The target was a phosphoribosyltransferase domain-containing protein from a Candidatus Bathyarchaeota archaeon.

Target sequence: MKRVSLDGRRLAILDWPDVSKLCLKLWLKASGRFNPDLVVAVLKGGFPVGLWLASLYGKPLAFLQIKHYRWWHRRSKPVLLRGLSFQVEGLRVLLVDDVVDSGETLKLAFSHLKLRKVKALKAAVLHVKPWRRFQPDYYVEETADWIVYPWEKQELLLELLREGKASGKFLEKLGLEISRSAFPRLV

Starting minibinder sequence: MRLEELAAKFEEFTEAFFEFMDIADDAIERGEDSEDIDIVFEDFEEFAQFAQTKFSRFFRRLLRRLR

Folding the sequences together gives this model.
Amino acid sequence: MKRVSLDGRRLAILDWPDVSKLCLKLWLKASGRFNPDLVVAVLKGGFPVGLWLASLYGKPLAFLQIKHYRWWHRRSKPVLLRGLSFQVEGLRVLLVDDVVDSGETLKLAFSHLKLRKVKALKAAVLHVKPWRRFQPDYYVEETADWIVYPWEKQELLLELLREGKASGKFLEKLGLEISRSAFPRLV
Amino acid sequence: MRLEELAAKFEEFTEAFFEFMDIADDAIERGEDSEDIDIVFEDFEEFAQFAQTKFSRFFRRLLRRLR
């Protein structure tokens, strides 16, 4: 993990080994206290966390898709785009995501799952921000830093280049790369 | 040795998934048809359950060895 300053903001830049260690620590915190029937991950950032935790628990994995629309007129408000594909009534559910910032995403996910009459519901994330308005049951680290997960590096790189805030050479030095384009089609 | 290989494949798969998701999100924002994207998400959920089963067996064996 690298910590850097950019435009007066502190960034914590994670690689995949960092995420793996955080997921294991998160599971160790939760597994002695909660035994879910189902792990539910908030896409997109919750996917790696959900896959790690569901695999460590030996339990099924399901997804919720929630997006923050930032139309130019603009209030960022989370909207549930894709709910669960099967019944969760009476199940013990562990809801996972990568980070709690404002908490609006997890509030929406929590409310949705409560309406589905789950038997028990807990939330687990890797990181929380000090200003969060939602408190997860389990987390690994609290930080005010801007966290850059491995899956966010390309988006960050493009944003910084658009704003003219960093050269390509500077961003390569930080381990940010522009192009990872080809995912082979399944079929 | 096999653990490191599997972890590397997990990372490659996860990164490819995020790249696919970014392409799909861009297509939706341009107003392209999202029905094929929804079908891929349903197939992805099925694939993730299969992958989770394989990783679950592997991680449980690893945890027993580490004690």

All structures and effects on binding were computed, not measured by experiment.

## Candidate 1: A16L, F18M

Binder Ala16 had no stable target contact, while Phe18 lay against target Lys44, Gly45, Pro48 and Trp151. Together, the mutations did not alter predicted affinity, and the starting design remained the parent. Leu16 found no partner. Met18 exchanged Gly45 for target Phe47 and kept the other contacts, suggesting that a flexible hydrophobic side chain could replace the ring.

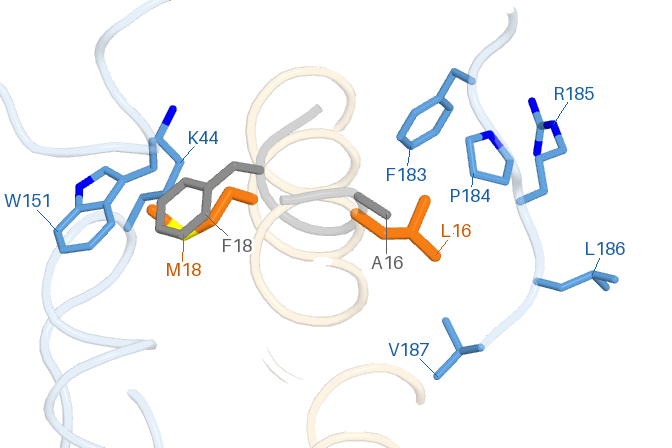
F18M and A16L with target residues including Lys44 and Trp151, showing old side chains in gray, new ones in orange and target residues in blue. Each close-up shows one of several predicted models, with close polar atoms joined by dashes; the description keeps to bonds found in a majority of the models.

## Candidate 2: D25G, E45H, Q49D

Binder Asp25 formed salt bridges with target Lys44 and Lys67, Glu45 touched target Phe63, and Gln49 hydrogen-bonded to the backbone of target Leu61. Predicted binding was weakened relative to the parent, which was kept. The binder could not be placed reliably, so the cause remained uncertain; lost salt bridges and a helix-destabilizing glycine were possibilities.

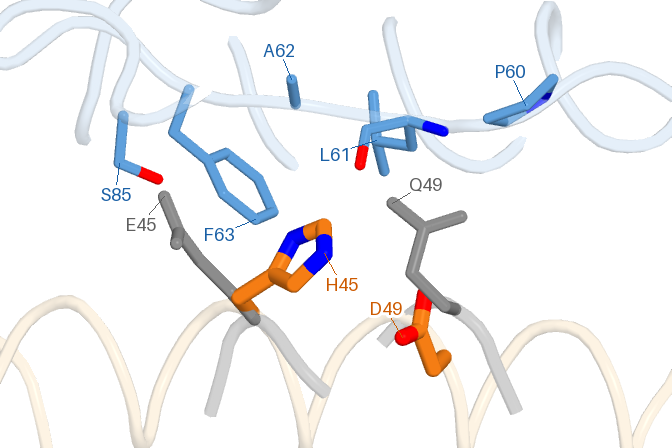
E45H and Q49D with target Leu61, Phe63 and Ser85.

## Candidate 3: E11D, F44Y, Q52K

Binder Glu11 touched target Trp16, and Phe44 met target Phe47 and Phe63. Gln52 contacted target Leu51, Ala54 and Ser55 and hydrogen-bonded to the Ala54 and Lys59 backbone. Modeling suggested that the mutations loosened binding, and they were dropped. No dependable binding arrangement emerged, and no single mutation could be blamed.

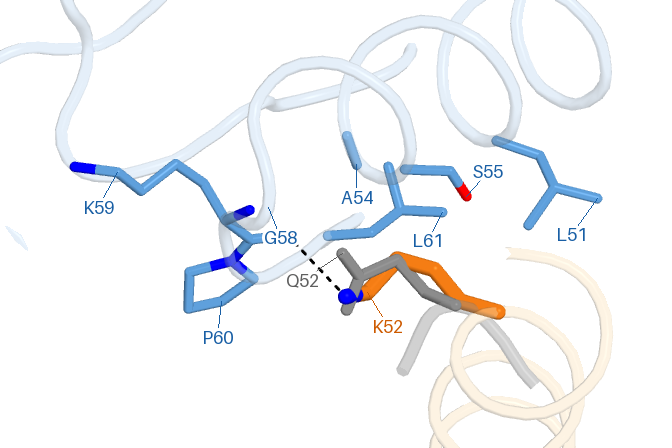
Q52K with target Ala54, Ser55 and Lys59.

## Candidate 4: F41Y, E42D, L63I

Binder Phe41 rested on target Leu43 and Arg82, Glu42 had no lasting contact, and Leu63 touched target Trp27 and Leu56. With these mutations, predicted binding came out about equal to that of the parent, which was retained. Tyr41 traded Leu43 for target Gln65, and Ile63 kept the leucine's partners. Binder Asp42 and Glu45 gained salt bridges to Arg82, without evident net benefit.

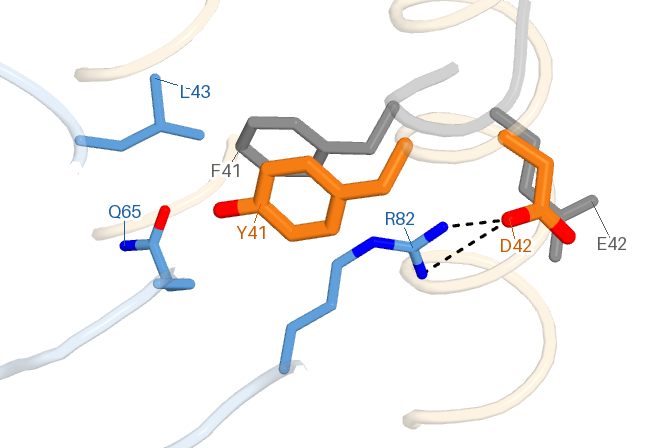
F41Y and E42D with target Leu43, Gln65 and Arg82.

## Candidate 5: S56H

Binder Ser56 touched target Ser55 and hydrogen-bonded to its backbone. The mutant was predicted to bind about as strongly as the parent and was not adopted. His56 preserved the hydrogen bond and also reached target Gly58, so the site apparently had room for a larger polar residue.

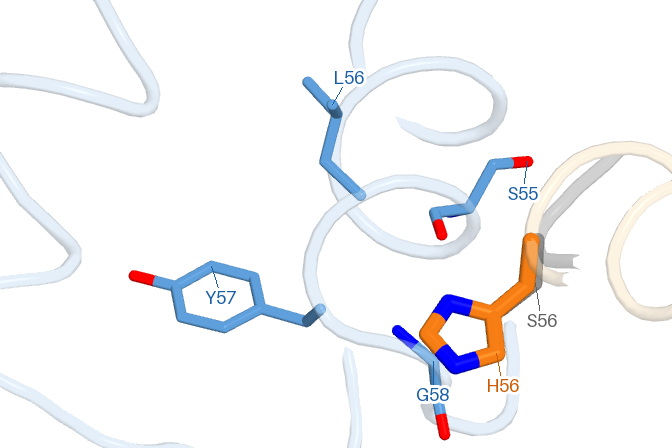
S56H with target Ser55 and Gly58.

## Candidate 6: F13L

Binder Phe13 lay against target Phe47. The change did not appreciably alter predicted affinity, and the parent stood. Leu13 contacted target Leu51 instead, while binder Gln49 and Ser56 lost backbone hydrogen bonds. An aromatic ring seemed dispensable at position 13.

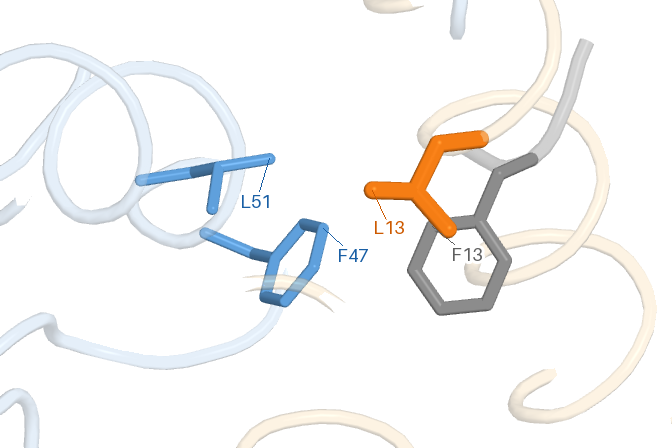
F13L with target Phe47 and Leu51.

## Candidate 7: F44A

Binder Phe44 sat against target Phe47 and Phe63. Predicted binding was greatly improved, and the mutant became the parent. Ala44 made no consistent contact, but binder Phe17 now reached Phe63 and binder Phe18 reached Phe47. The bulky ring had probably crowded this aromatic patch, and its removal may have let the first helix settle against it.

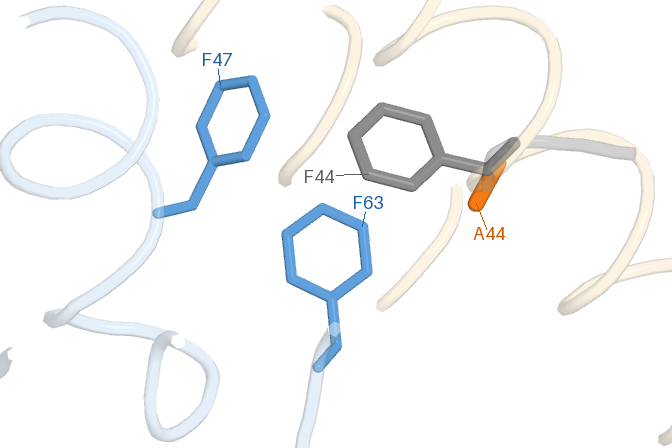
F44A with target Phe47 and Phe63.

## Candidate 8: D25P, E42R, L63K

In the parent, binder Asp25 hydrogen-bonded to target Gln65, Glu42 grazed target Arg82, and Leu63 brushed target Trp27 and Leu56. The modeled complex suggested that the mutations greatly loosened binding, and they were discarded. Pro25 lost the hydrogen bond and Arg42 had no stable partner, although Lys63 gained a hydrogen bond to the Leu56 backbone. Helix distortion by proline or repulsion between the arginines may have contributed.

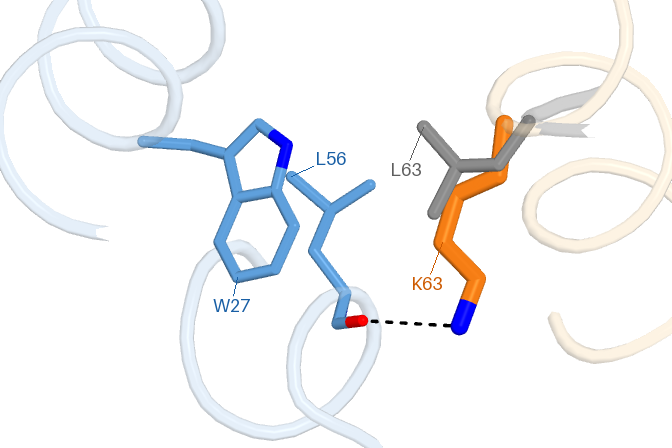
L63K with target Trp27 and Leu56.

## Candidate 9: D36A

Binder Asp36, in the second helix, had no persistent target contact. With D36A, predicted binding came out stronger, and the mutation was carried forward. Ala36 also lacked a partner, so contacts did not explain the gain. Alanine's greater helix propensity or the removal of a negative charge may have helped.

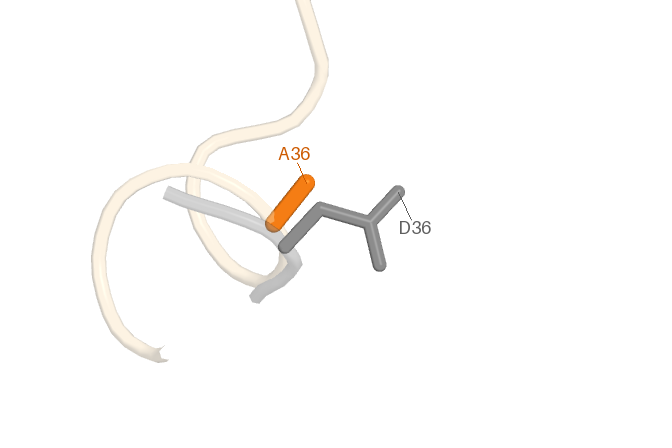
D36A, with no target residue close enough to be drawn.

## Candidate 10: F17V, F55L

Binder Phe17 spanned target Leu43, Phe47 and Phe63, and Phe55 touched target Leu51 and Trp52. This candidate was predicted to bind about as strongly as the parent, which was kept. Val17 retained only Phe47, and Leu55 only Leu51. New contacts elsewhere, including binder Ala7 with target Trp16, may have compensated.

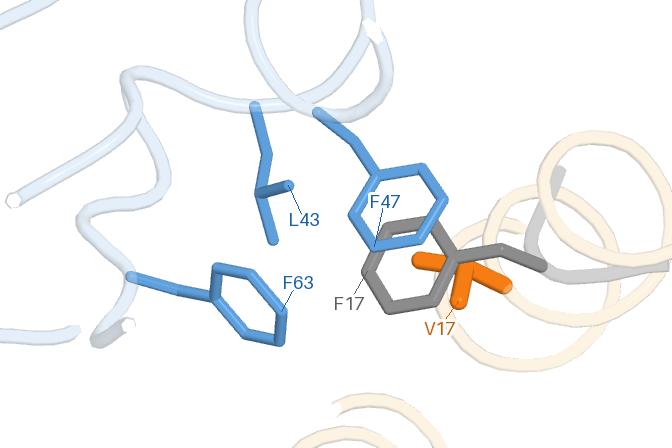
F17V with target Leu43, Phe47 and Phe63.

## Candidate 11: Q52E

Binder Gln52 hydrogen-bonded to the backbone of target Ala54 and Lys59 and touched Ser55. The change sharply decreased predicted affinity and was rejected. Glu52 lost those hydrogen bonds and lay against target Leu51 and Leu61. Glutamate resembles glutamine in size, but its carboxylate cannot donate hydrogen bonds to backbone carbonyls and is costly to bury beside leucines, which likely explained the loss.

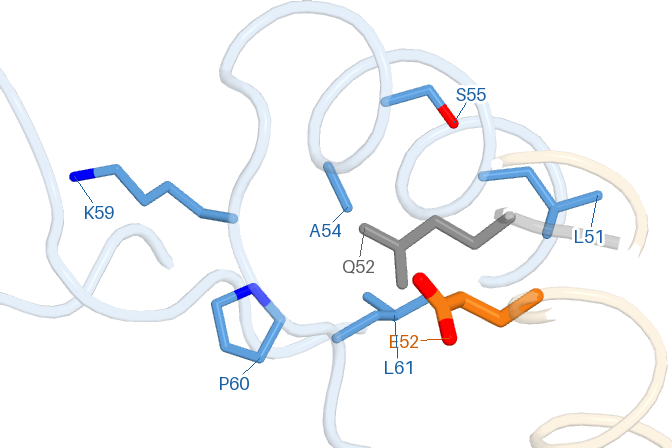
Q52E with target Leu51, Ala54, Lys59 and Leu61.

## Candidate 12: F10M, F17A, Q52N

Binder Phe10 nestled among target Trp16, Val19, Ser20, Pro48 and Trp52. Phe17 covered target Leu43, Phe47 and Phe63, and Gln52 bonded to the target backbone. Predicted binding was greatly weakened, and the parent was retained. Met10 touched only target Leu51 and Trp52, and Ala17 only Phe47. Asn52 still hydrogen-bonded to target Ser55 and Lys59, so lost hydrophobic packing was a plausible cause, though the mutations were not separated.

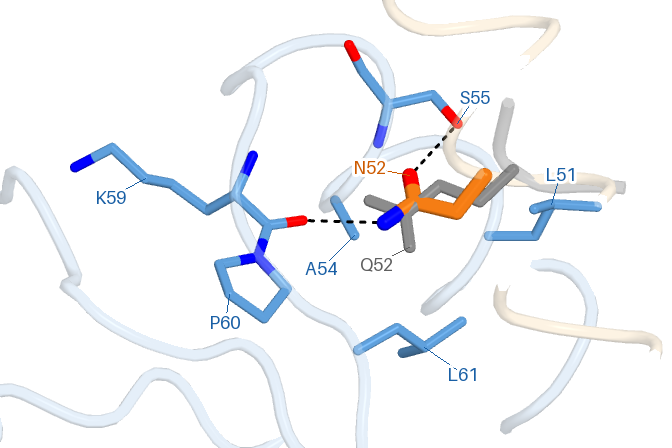
Q52N with target Ala54, Ser55 and Lys59.

## Candidate 13: A7I, E11R, Q52R

Binder Ala7 had no stable contact, Glu11 hydrogen-bonded to target Trp16, and Gln52 bonded to the backbone of target Ala54 and Lys59. The modeled complex suggested tighter binding, and this candidate became the parent. Ile7 reached target Trp16, Pro17 and Ser20, while Arg11 lay against Trp16 without the hydrogen bond. Arg52 stretched along target Ala54, Ser55 and Lys59, hydrogen-bonding to the Lys59 backbone and, through its own backbone, to Ser55. Added hydrophobic coverage and a retained donor may both have helped.

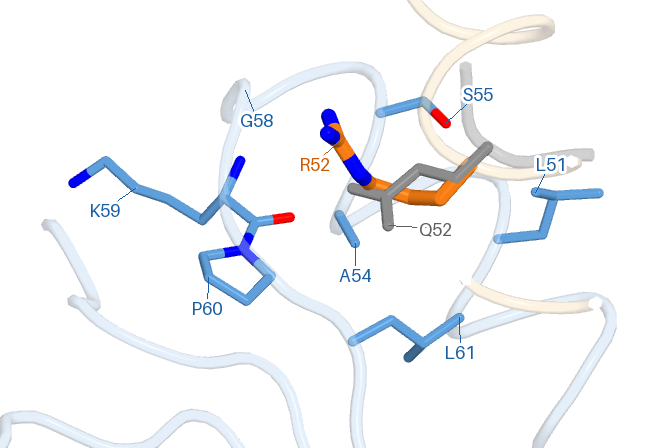
Q52R with target Ala54, Ser55 and Lys59.

## Candidate 14: A48S

Binder Ala48 rested on target Phe63. With A48S, predicted binding came out about equal, and alanine was kept. Ser48 only skimmed target Phe47, Leu61 and Phe63, nonpolar side chains that probably offered its hydroxyl little.

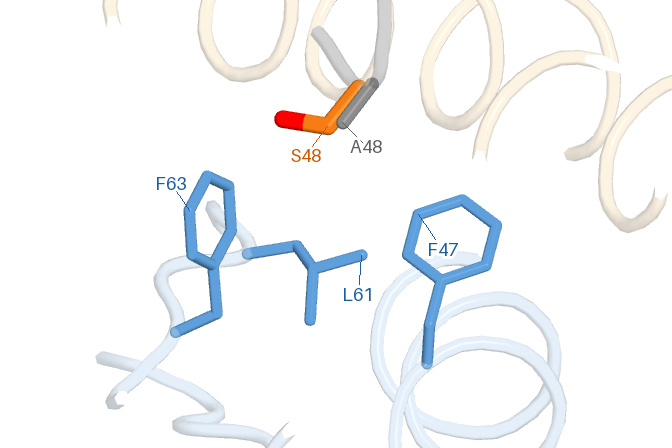
A48S with target Phe47, Leu61 and Phe63.

## Candidate 15: M21L, F59I

Binder Met21 touched target Lys44, and Phe59 contacted target Leu24, Trp52 and Leu56. This candidate was predicted to bind more strongly and replaced the parent. Leu21 added target Leu43, Ile59 traded Leu24 for target Ser55, and binder Arg52 reached target Leu61. The branched aliphatic side chains may have fitted more snugly, but neither was tested alone.

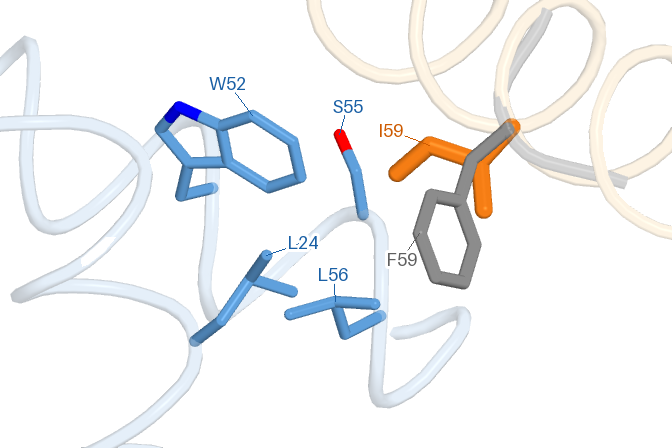
F59I with target Leu24, Trp52, Ser55 and Leu56.

## Candidate 16: R11I, F18Y, E45Q

Binder Arg11 touched target Trp16, and Phe18 met target Lys44, Pro48 and Trp151. Glu45 contacted target Phe63 and formed a salt bridge with target Arg82. The mutations left predicted affinity essentially unaltered and were not adopted. Ile11 stayed on Trp16, Tyr18 added a hydrogen bond to the Lys44 backbone, and Gln45 lost the salt bridge. These effects may have canceled, or each may have been small.

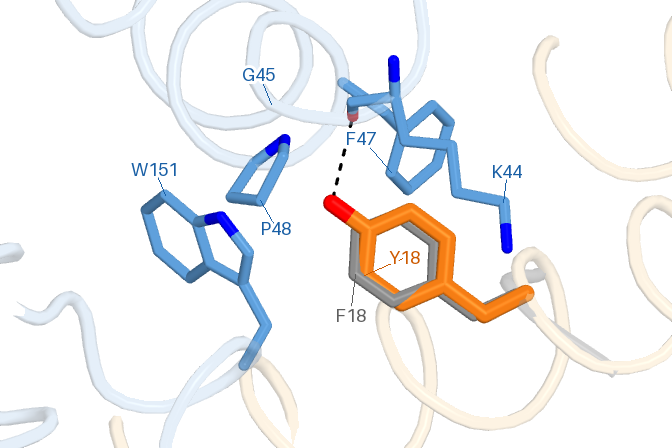
F18Y with target Lys44, Pro48 and Trp151.

## Candidate 17: R11I

Binder Arg11, which lay against target Trp16, was here mutated alone. Predicted binding was essentially unchanged, and the parent was kept. Ile11 maintained the contact, although binder Glu15 lost its own with Trp16. Position 11 therefore did not appear to need a positive charge.

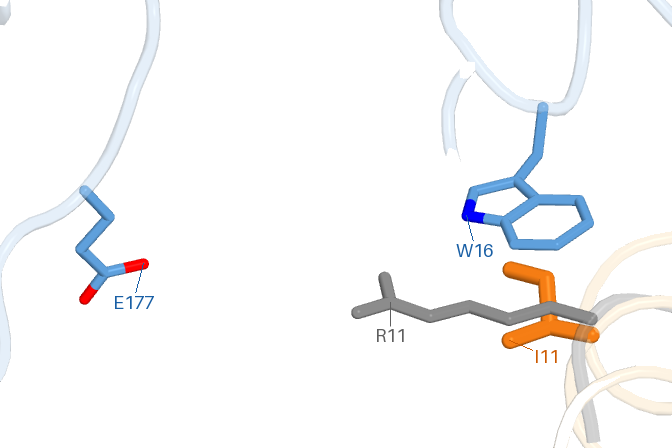
R11I with target Trp16 and Glu177.

## Final design and target preferences

Candidate 15 was the best design, carrying A7I, E11R, M21L, D36A, F44A, Q52R and F59I. Its interface was modeled with confidence, and its predicted binding was far stronger than that of the starting design.

Final sequence: MRLEELIAKFREFTEAFFEFLDIADDAIERGEDSEAIDIVFEDAEEFAQFARTKFSRFIRRLLRRLR

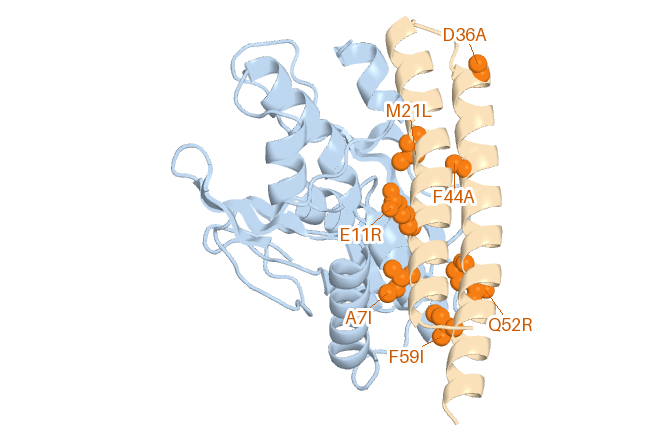
The final complex, with the target in pale blue, the binder in pale orange and side chains differing from the start as orange spheres.

The predictions favored broad hydrophobic coverage. Binder Ile7, Phe10 and Thr14 covered the region around target Trp16. Phe17, Phe18 and Leu21 lined the surface formed by target Leu43, Lys44, Phe47 and Pro48, while Phe55 and Ile59 met target Trp52. Other hydrophobic residues were tolerated at binder positions 13, 17, 18 and 55. Position 44, beside target Phe63, favored alanine over phenylalanine, as did position 36 over aspartate, away from the interface.

Among polar positions, binder residue 52 favored a long hydrogen-bond donor reaching the target Lys59 backbone. Glutamine and arginine served, whereas lysine and asparagine appeared only in combinations predicted to bind more weakly. Binder Asp25 paired with target Lys67, and Asp38 and Glu45 with target Arg82, although extra salt bridges there brought no evident gain.

The predictions argued most directly against glutamate at binder position 52 and a bulky ring at 44. Less certainly, because other mutations accompanied them, they disfavored glycine or proline at 25 and the joint loss of the rings at 10 and 17.